Student: The target is phytanoyl-CoA dioxygenase from Bacillales: MQLTFDQKKQLLEDGYVKVPGVVPKIMVQEAMKAINYAIGQGIPAERGGLRPYQKLESQEVISNLINKTPAKDLLDSLLGEGMYHEINYGQVEPRFPEYVENPPQDHGAHIDGVLHLHEGTLDNFTALFGIILSDQTEPNRGNFTVYPGTHRAYADYFQEHGPEVLFQEEAFQTLKRSPNVPLPEPVQIVGEPGDLIITHYQLVHAGGTNSSDKIRYSCYYRIDHKDRKENWQTPLVDLWHHWSGMQSFSIG

The starting minibinder is: SFKEKLKNSGEALTLEEFFEFIFEKFSEDDKKEQKEGLLYFFKKFPKSLRKKFRKFLKKKGFFDF

Co-folded model of the target and the binder:
Amino acid sequence: MQLTFDQKKQLLEDGYVKVPGVVPKIMVQEAMKAINYAIGQGIPAERGGLRPYQKLESQEVISNLINKTPAKDLLDSLLGEGMYHEINYGQVEPRFPEYVENPPQDHGAHIDGVLHLHEGTLDNFTALFGIILSDQTEPNRGNFTVYPGTHRAYADYFQEHGPEVLFQEEAFQTLKRSPNVPLPEPVQIVGEPGDLIITHYQLVHAGGTNSSDKIRYSCYYRIDHKDRKENWQTPLVDLWHHWSGMQSFSIG
Amino acid sequence: SFKEKLKNSGEALTLEEFFEFIFEKFSEDDKKEQKEGLLYFFKKFPKSLRKKFRKFLKKKGFFDF
Repeated sequence: MQLTFDQKKQLLEDGYVKVPGVVPKIMVQEAMKAINYAIGQGIPAERGGLRPYQKLESQEVISNLINKTPAKDLLDSLLGEGMYHEINYGQVEPRFPEYVENPPQDHGAHIDGVLHLHEGTLDNFTALFGIILSDQTEPNRGNFTVYPGTHRAYADYFQEHGPEVLFQEEAFQTLKRSPNVPLPEPVQIVGEPGDLIITHYQLVHAGGTNSSDKIRYSCYYRIDHKDRKENWQTPLVDLWHHWSGMQSFSIG
Repeated sequence: SFKEKLKNSGEALTLEEFFEFIFEKFSEDDKKEQKEGLLYFFKKFPKSLRKKFRKFLKKKGFFDF
């Protein structure tokens, strides 16, 4: 499976694309059963406290939603087969209903990853993949919410200020807490269980409000290209540098 | 049982179903050991959800947190 021309165009221009029906419904059901079981085990008794789903996040029932589905073919097509680190972890992200009369539209716009230097390199990643597990066919169901084009706005920011801005404590704390680029109108991504969301790392996004009576279920996977750490500065400006499947498209 | 139904369910839980599932596990012997872990999980809830959680515990005859 590969992205169509229009899907690649949307990914390039808007920084995201939704691909319908990537994960078979039986795999979605098995993941949902595992998440419900993990939540239902109550609070772990281990020292230091753990999230009820923390052990699940590294299990194959979660990683196989990427590794054993057409999502793997999409990854190989976009980043190159064998060119990204093994996917053995997925963030299980239940979003609980909120009982407020006028809930907020989102829960804080941000870019993912710890925006700090670790051993002289940025501790970020290349792509975010999201699997929709629960019914999110309507807005305000805790939908993954994006700010289209902000990946390019951040490329302009880093072009203007240089990557060295990340060494400055004030800039780092600002980027960590809130976006410092203009934000367009957000888009709540609607989809069915088994749909895949692909975003560029540098796309501003948020978790949406859940005004329903049901928990929203999704999984998120941080995809890291093997060359990113050594060449971390280049993709801040040249967004598609490590996306071999986007190179010919982005030049034209 | 309710727990057994949820173990086999691939469906999204309502908030009430979630609370009933979590508190089916409490026994008198386990309550003290579970309290610290429950408070940790409780801190992860939004403020409005925490109010619902306390109300649910009162409704089920558990102690206030």

Tutor: Every structure and binding outcome here is a computational estimate, and none has been measured.

Student: What do E11D and Y40K do to the binder?

Tutor: The modelled interface improves, so this mutant becomes the parent. Position 11 hydrogen-bonds to target N36 through its backbone, which the shorter aspartate preserves. Y40, in helix 3, only grazes target G49, and lysine finds no lasting partner. These contacts do not explain the gain.

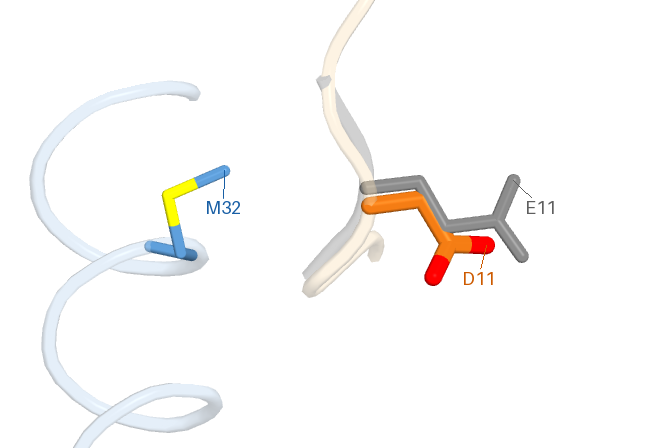
E11D near target M32, with the old side chain gray, the new one orange and target residues blue. In every panel, a dashed line is a polar contact in that particular model; the text goes by what most predictions agree on, which may be fewer bonds.

Student: How about L13Q with K52Q?

Tutor: It ranks far lower, with no reliable placement on the target. The parent's loop residue L13 rests against target N36 and makes backbone hydrogen bonds with I215 and Y217, while K52 meets target E98. A polar side chain may unsettle that loop, but either change could be responsible.

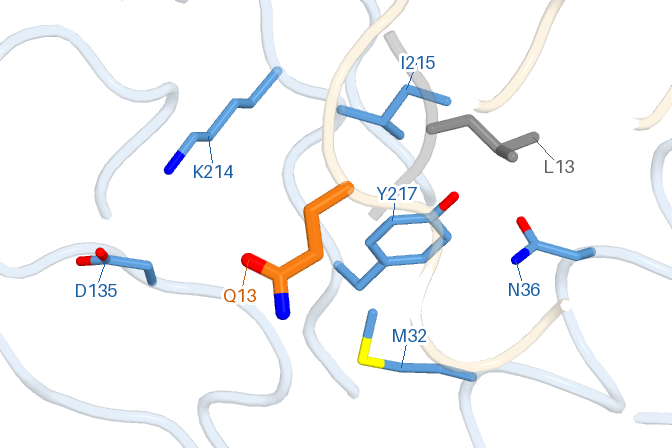
L13Q among target N36, I215 and Y217.

Student: And K7M with K44I?

Tutor: The ranking is about level, and the parent stays. In helix 1, K7 brushes target K33, whereas methionine lies against N36. In helix 3, isoleucine keeps the lysine's contact with target I43 and adds L50. The extra hydrophobic contact brings no clear net benefit.

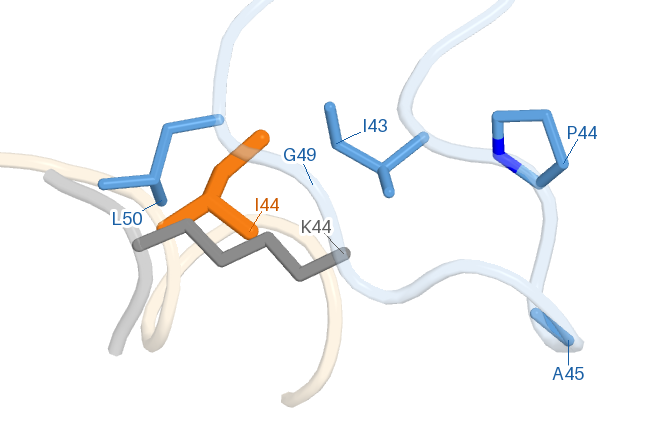
K44I beside target I43 and L50.

Student: What happens with L15D and F21Q?

Tutor: This mutant underperforms badly in silico, and its binding mode is uncertain. In the parent's helix 2, L15 sits against target P97 and pairs backbones with D213, while F21 covers target G40. Both changes remove nonpolar surface, and aspartate might also repel D213.

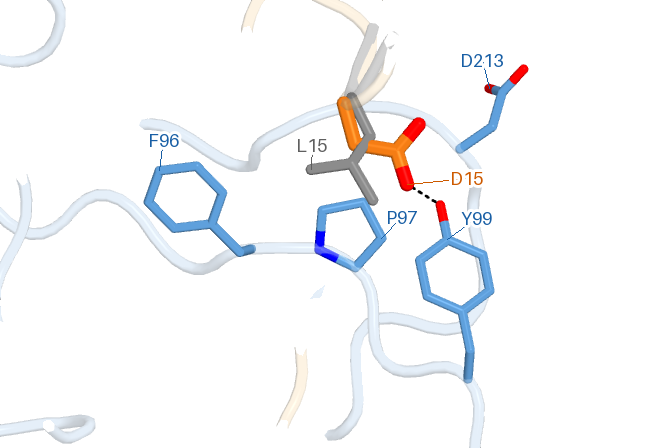
L15D near target F96, P97 and D213.

Student: What about S9R, A12N and F21V?

Tutor: They rank higher, giving a new parent. R9 retains serine's backbone hydrogen bond to target N36. Asparagine keeps alanine's contacts with target K214 and Y217, reaches M32 and S134, and hydrogen-bonds to the I215 backbone. Valine meets target I39 where phenylalanine met G40. The added hydrogen bond plausibly helps, though its share cannot be separated.

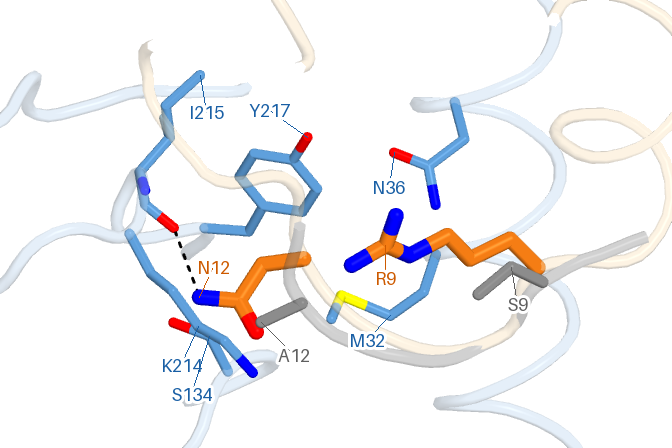
A12N and S9R with target M32, N36, S134, K214, I215 and Y217.

Student: Suppose we make N8K, L13F and F18K.

Tutor: The modelled interface deteriorates sharply, leaving no dependable pose. The parent's N8 hardly reaches target K33, but L13 contacts target N36 and I39, and F18 nestles among I39, F96 and I215. Putting a charge into that hydrophobic patch is a likely culprit, so phenylalanine at 13 need not be at fault.

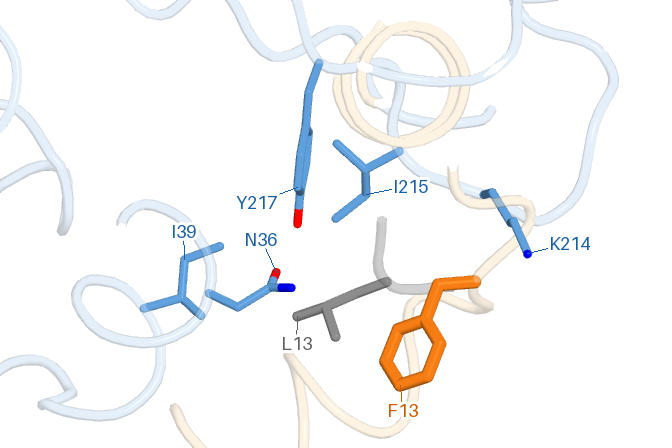
L13F laid onto the parent's pose, near target N36, I39 and I215.

Student: How do R9D and F41M fare?

Tutor: They rank lower. D9 keeps the backbone bond to target N36, and methionine still meets target I43 but lacks phenylalanine's contact with G49. Binder L13 and V21 also leave target I39, and L15 leaves F96, so looser hydrophobic packing may be the cost.

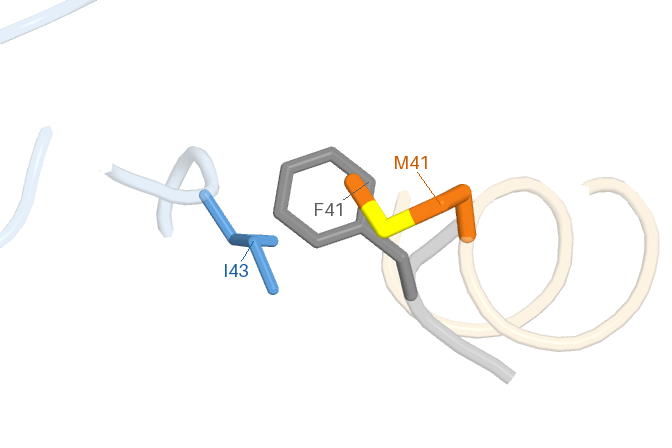
F41M beside target I43, with the parent laid onto the new pose.

Student: And N8Y, N12I and G37L?

Tutor: The mutant ranks much lower and cannot be placed with confidence. Binder N8 and G37 have little or no target contact to lose, but isoleucine cannot reproduce the N12 side chain's hydrogen bond to target I215. That may matter, as may the bulk added at the other positions.

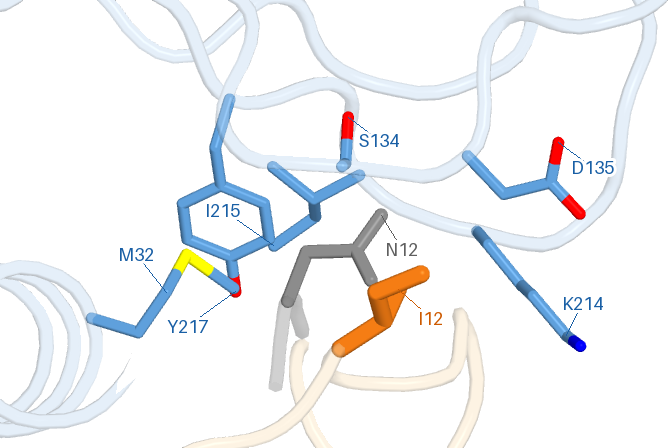
N12I among target M32, S134, K214, I215 and Y217.

Student: What comes of K3Q with K52Y?

Tutor: This pair outperforms the parent in silico and replaces it. In helix 4, K52 contacts target Y99, while tyrosine spreads across P97, E98 and Y99 and hydrogen-bonds to the E98 and Y99 backbones. Position 3 goes from resting on target G40 and Q41 to skimming Y37 and G40. Tyrosine's ring and hydroxyl seem to suit that target loop, although the pose also shifts.

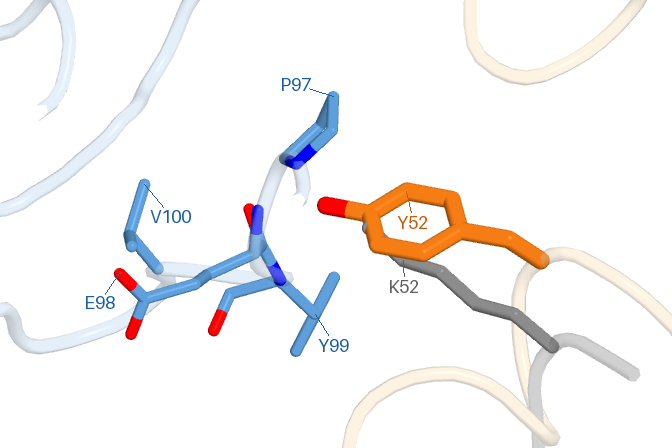
K52Y along target P97, E98 and Y99.

Student: What about Q3V and R9G?

Tutor: The modelled interface deteriorates. Valine loses glutamine's light touch on target Y37 and G40. Glycine gives up the backbone bond to target N36 that serine, arginine and aspartate all make, perhaps because the loop becomes more flexible. Binder Y52 also loses target E98.

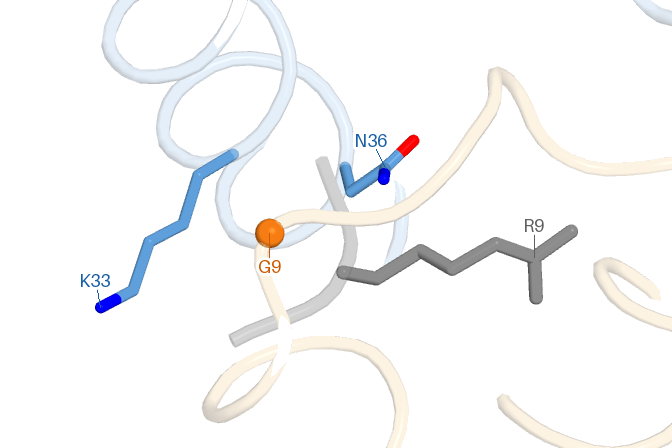
R9G near target K33 and N36.

Student: And G10T, P46Y and L49V?

Tutor: That mutant underperforms in silico. Threonine settles against target Q29 and K33, which glycine only brushes. However, tyrosine loses proline's contact with target E46, and valine scarcely reaches target F96, where leucine sits closely. Those losses may outweigh the gain.

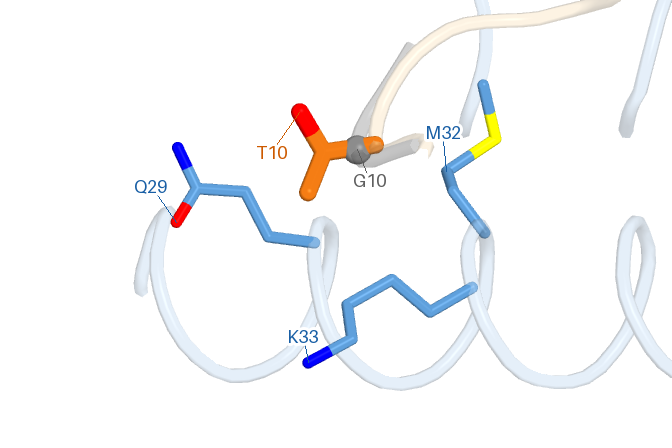
G10T beside target Q29, M32 and K33.

Student: How does G10S with L13Y compare?

Tutor: It roughly ties, so the parent is kept. Serine makes closer contact with target K33. Tyrosine retains leucine's contact with target N36 and backbone pairing with I215, adding I39 but dropping the bond to Y217. Position 13 can therefore accommodate an aromatic ring, at least in this combination.

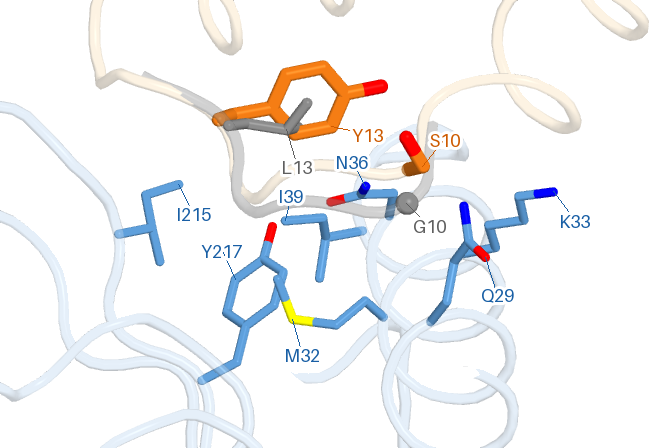
L13Y and G10S with target K33, N36, I39, I215 and Y217.

Student: What do N12L, F18L and K44R do?

Tutor: They rank far lower. L12 still meets target S134 and K214, but loses M32, Y217 and the hydrogen bond to I215. L18 keeps target I39 but not F96 or I215, and R44 loses lysine's faint contact with target I43. Leucine seems to replace neither the amide nor the ring, though the changes are not tested separately.

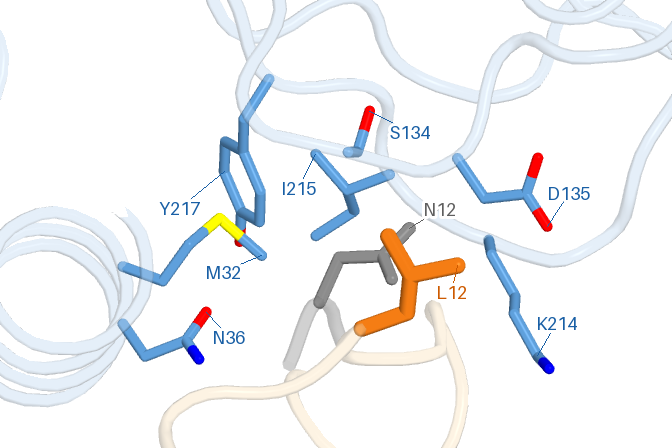
N12L among target M32, S134, K214, I215 and Y217.

Student: And F41Q alone?

Tutor: The modelled interface improves, and this becomes the parent. In helix 3, phenylalanine leans on target I43, whereas glutamine lies against target G42 and hydrogen-bonds to the I43 backbone. Binder K25 gains a hydrogen bond to the target's own Q41, and binder K44 reaches target P44 and A45. The gain belongs to this single change, probably because an amide suits the exposed backbone there.

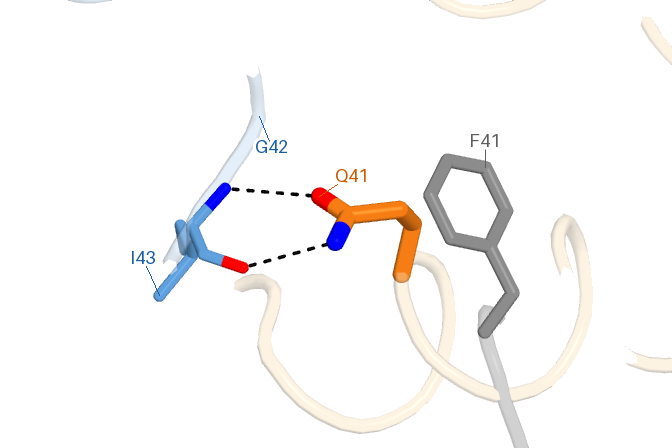
F41Q beside target G42 and I43, with the parent laid onto the new pose.

Student: What about L15F with L49M?

Tutor: The mutant underperforms by a wide margin in silico. F15 keeps target P97 and the D213 backbone pairing, trading Y99 for F96. Methionine contacts target F96 as leucine does. Binder L6, K25 and Q41 lose contacts elsewhere, so altered shape may disturb the fit, but the contacts hardly explain so large a drop.

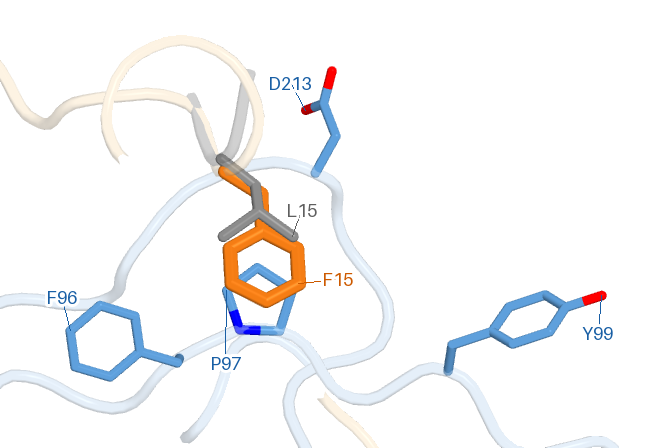
L15F among target F96, P97, Y99 and D213.

Student: How about K43E and L49Q?

Tutor: The modelled interface deteriorates greatly. Neither residue at binder position 43 holds a target contact. Glutamine keeps leucine's contact with target F96, bonds to its backbone and reaches E98, but the pose shifts and binder Q3, L6 and T14 lose contacts. New polar bonds evidently do not guarantee a better fit.

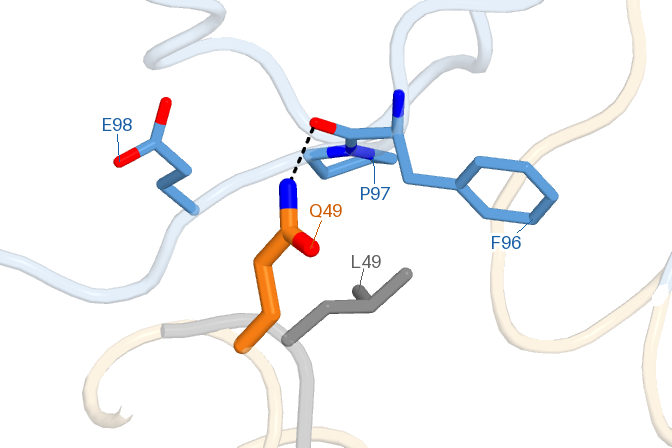
L49Q near target F96, P97 and E98, with the parent laid onto the new pose.

Student: And N8D, D11I and L13E?

Tutor: They rank far lower, with no trustworthy pose. The parent's N8 is peripheral, but D11 and L13 hold the loop to target N36, I215 and Y217 through backbone bonds. Glutamate at 13 may disrupt this, echoing the glutamine mutant, though neither change is isolated.

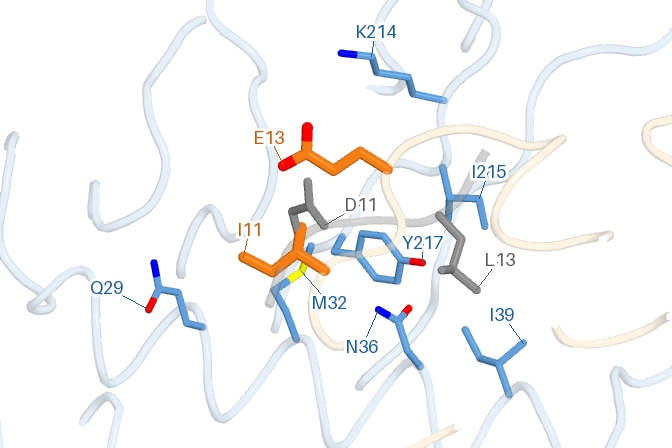
L13E and D11I with target M32, N36, I215 and Y217.

Student: Which design comes out best?

Tutor: The F41Q mutant, which also carries K3Q, S9R, E11D, A12N, F21V, Y40K and K52Y. It ranks far above the start and has a confidently predicted interface. Its sequence is: SFQEKLKNRGDNLTLEEFFEVIFEKFSEDDKKEQKEGLLKQFKKFPKSLRKYFRKFLKKKGFFDF

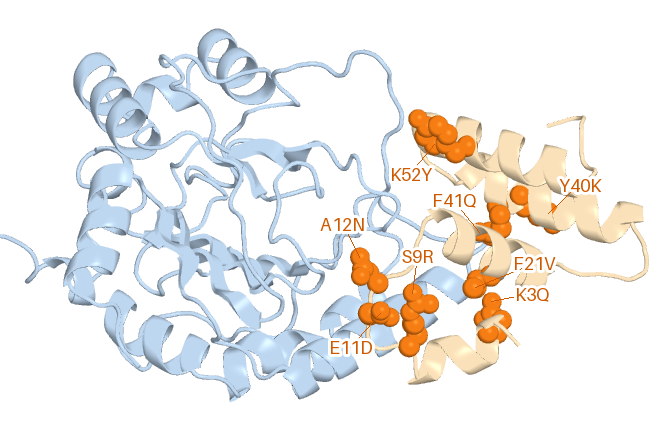
The final complex, with the target pale blue, the binder pale orange and changed side chains as orange spheres.

Student: So what does this target want from a binder?

Tutor: The predictions favor a loop whose backbone bonds to target N36 through positions 9 and 11, to I215 and Y217 through 13, and to D213 through 15. They favor asparagine at 12 for the target's I215 backbone, and leucine, or possibly tyrosine, at 13. Binder F18 covers target I39, F96 and I215, with leucines at 15 and 49 beside target P97 and F96. Glutamine at 41 and tyrosine at 52 supply hydrogen bonds to the target's I43 and Y99 backbones.

They disfavor mutants with polar or charged residues at 13, 15, 18 or 49, bulky aliphatic residues at 12, or glycine at 9, and even hydrophobic swaps at 15, 18 and 49 fare poorly. Apart from F41Q, these preferences are inferred from combined changes.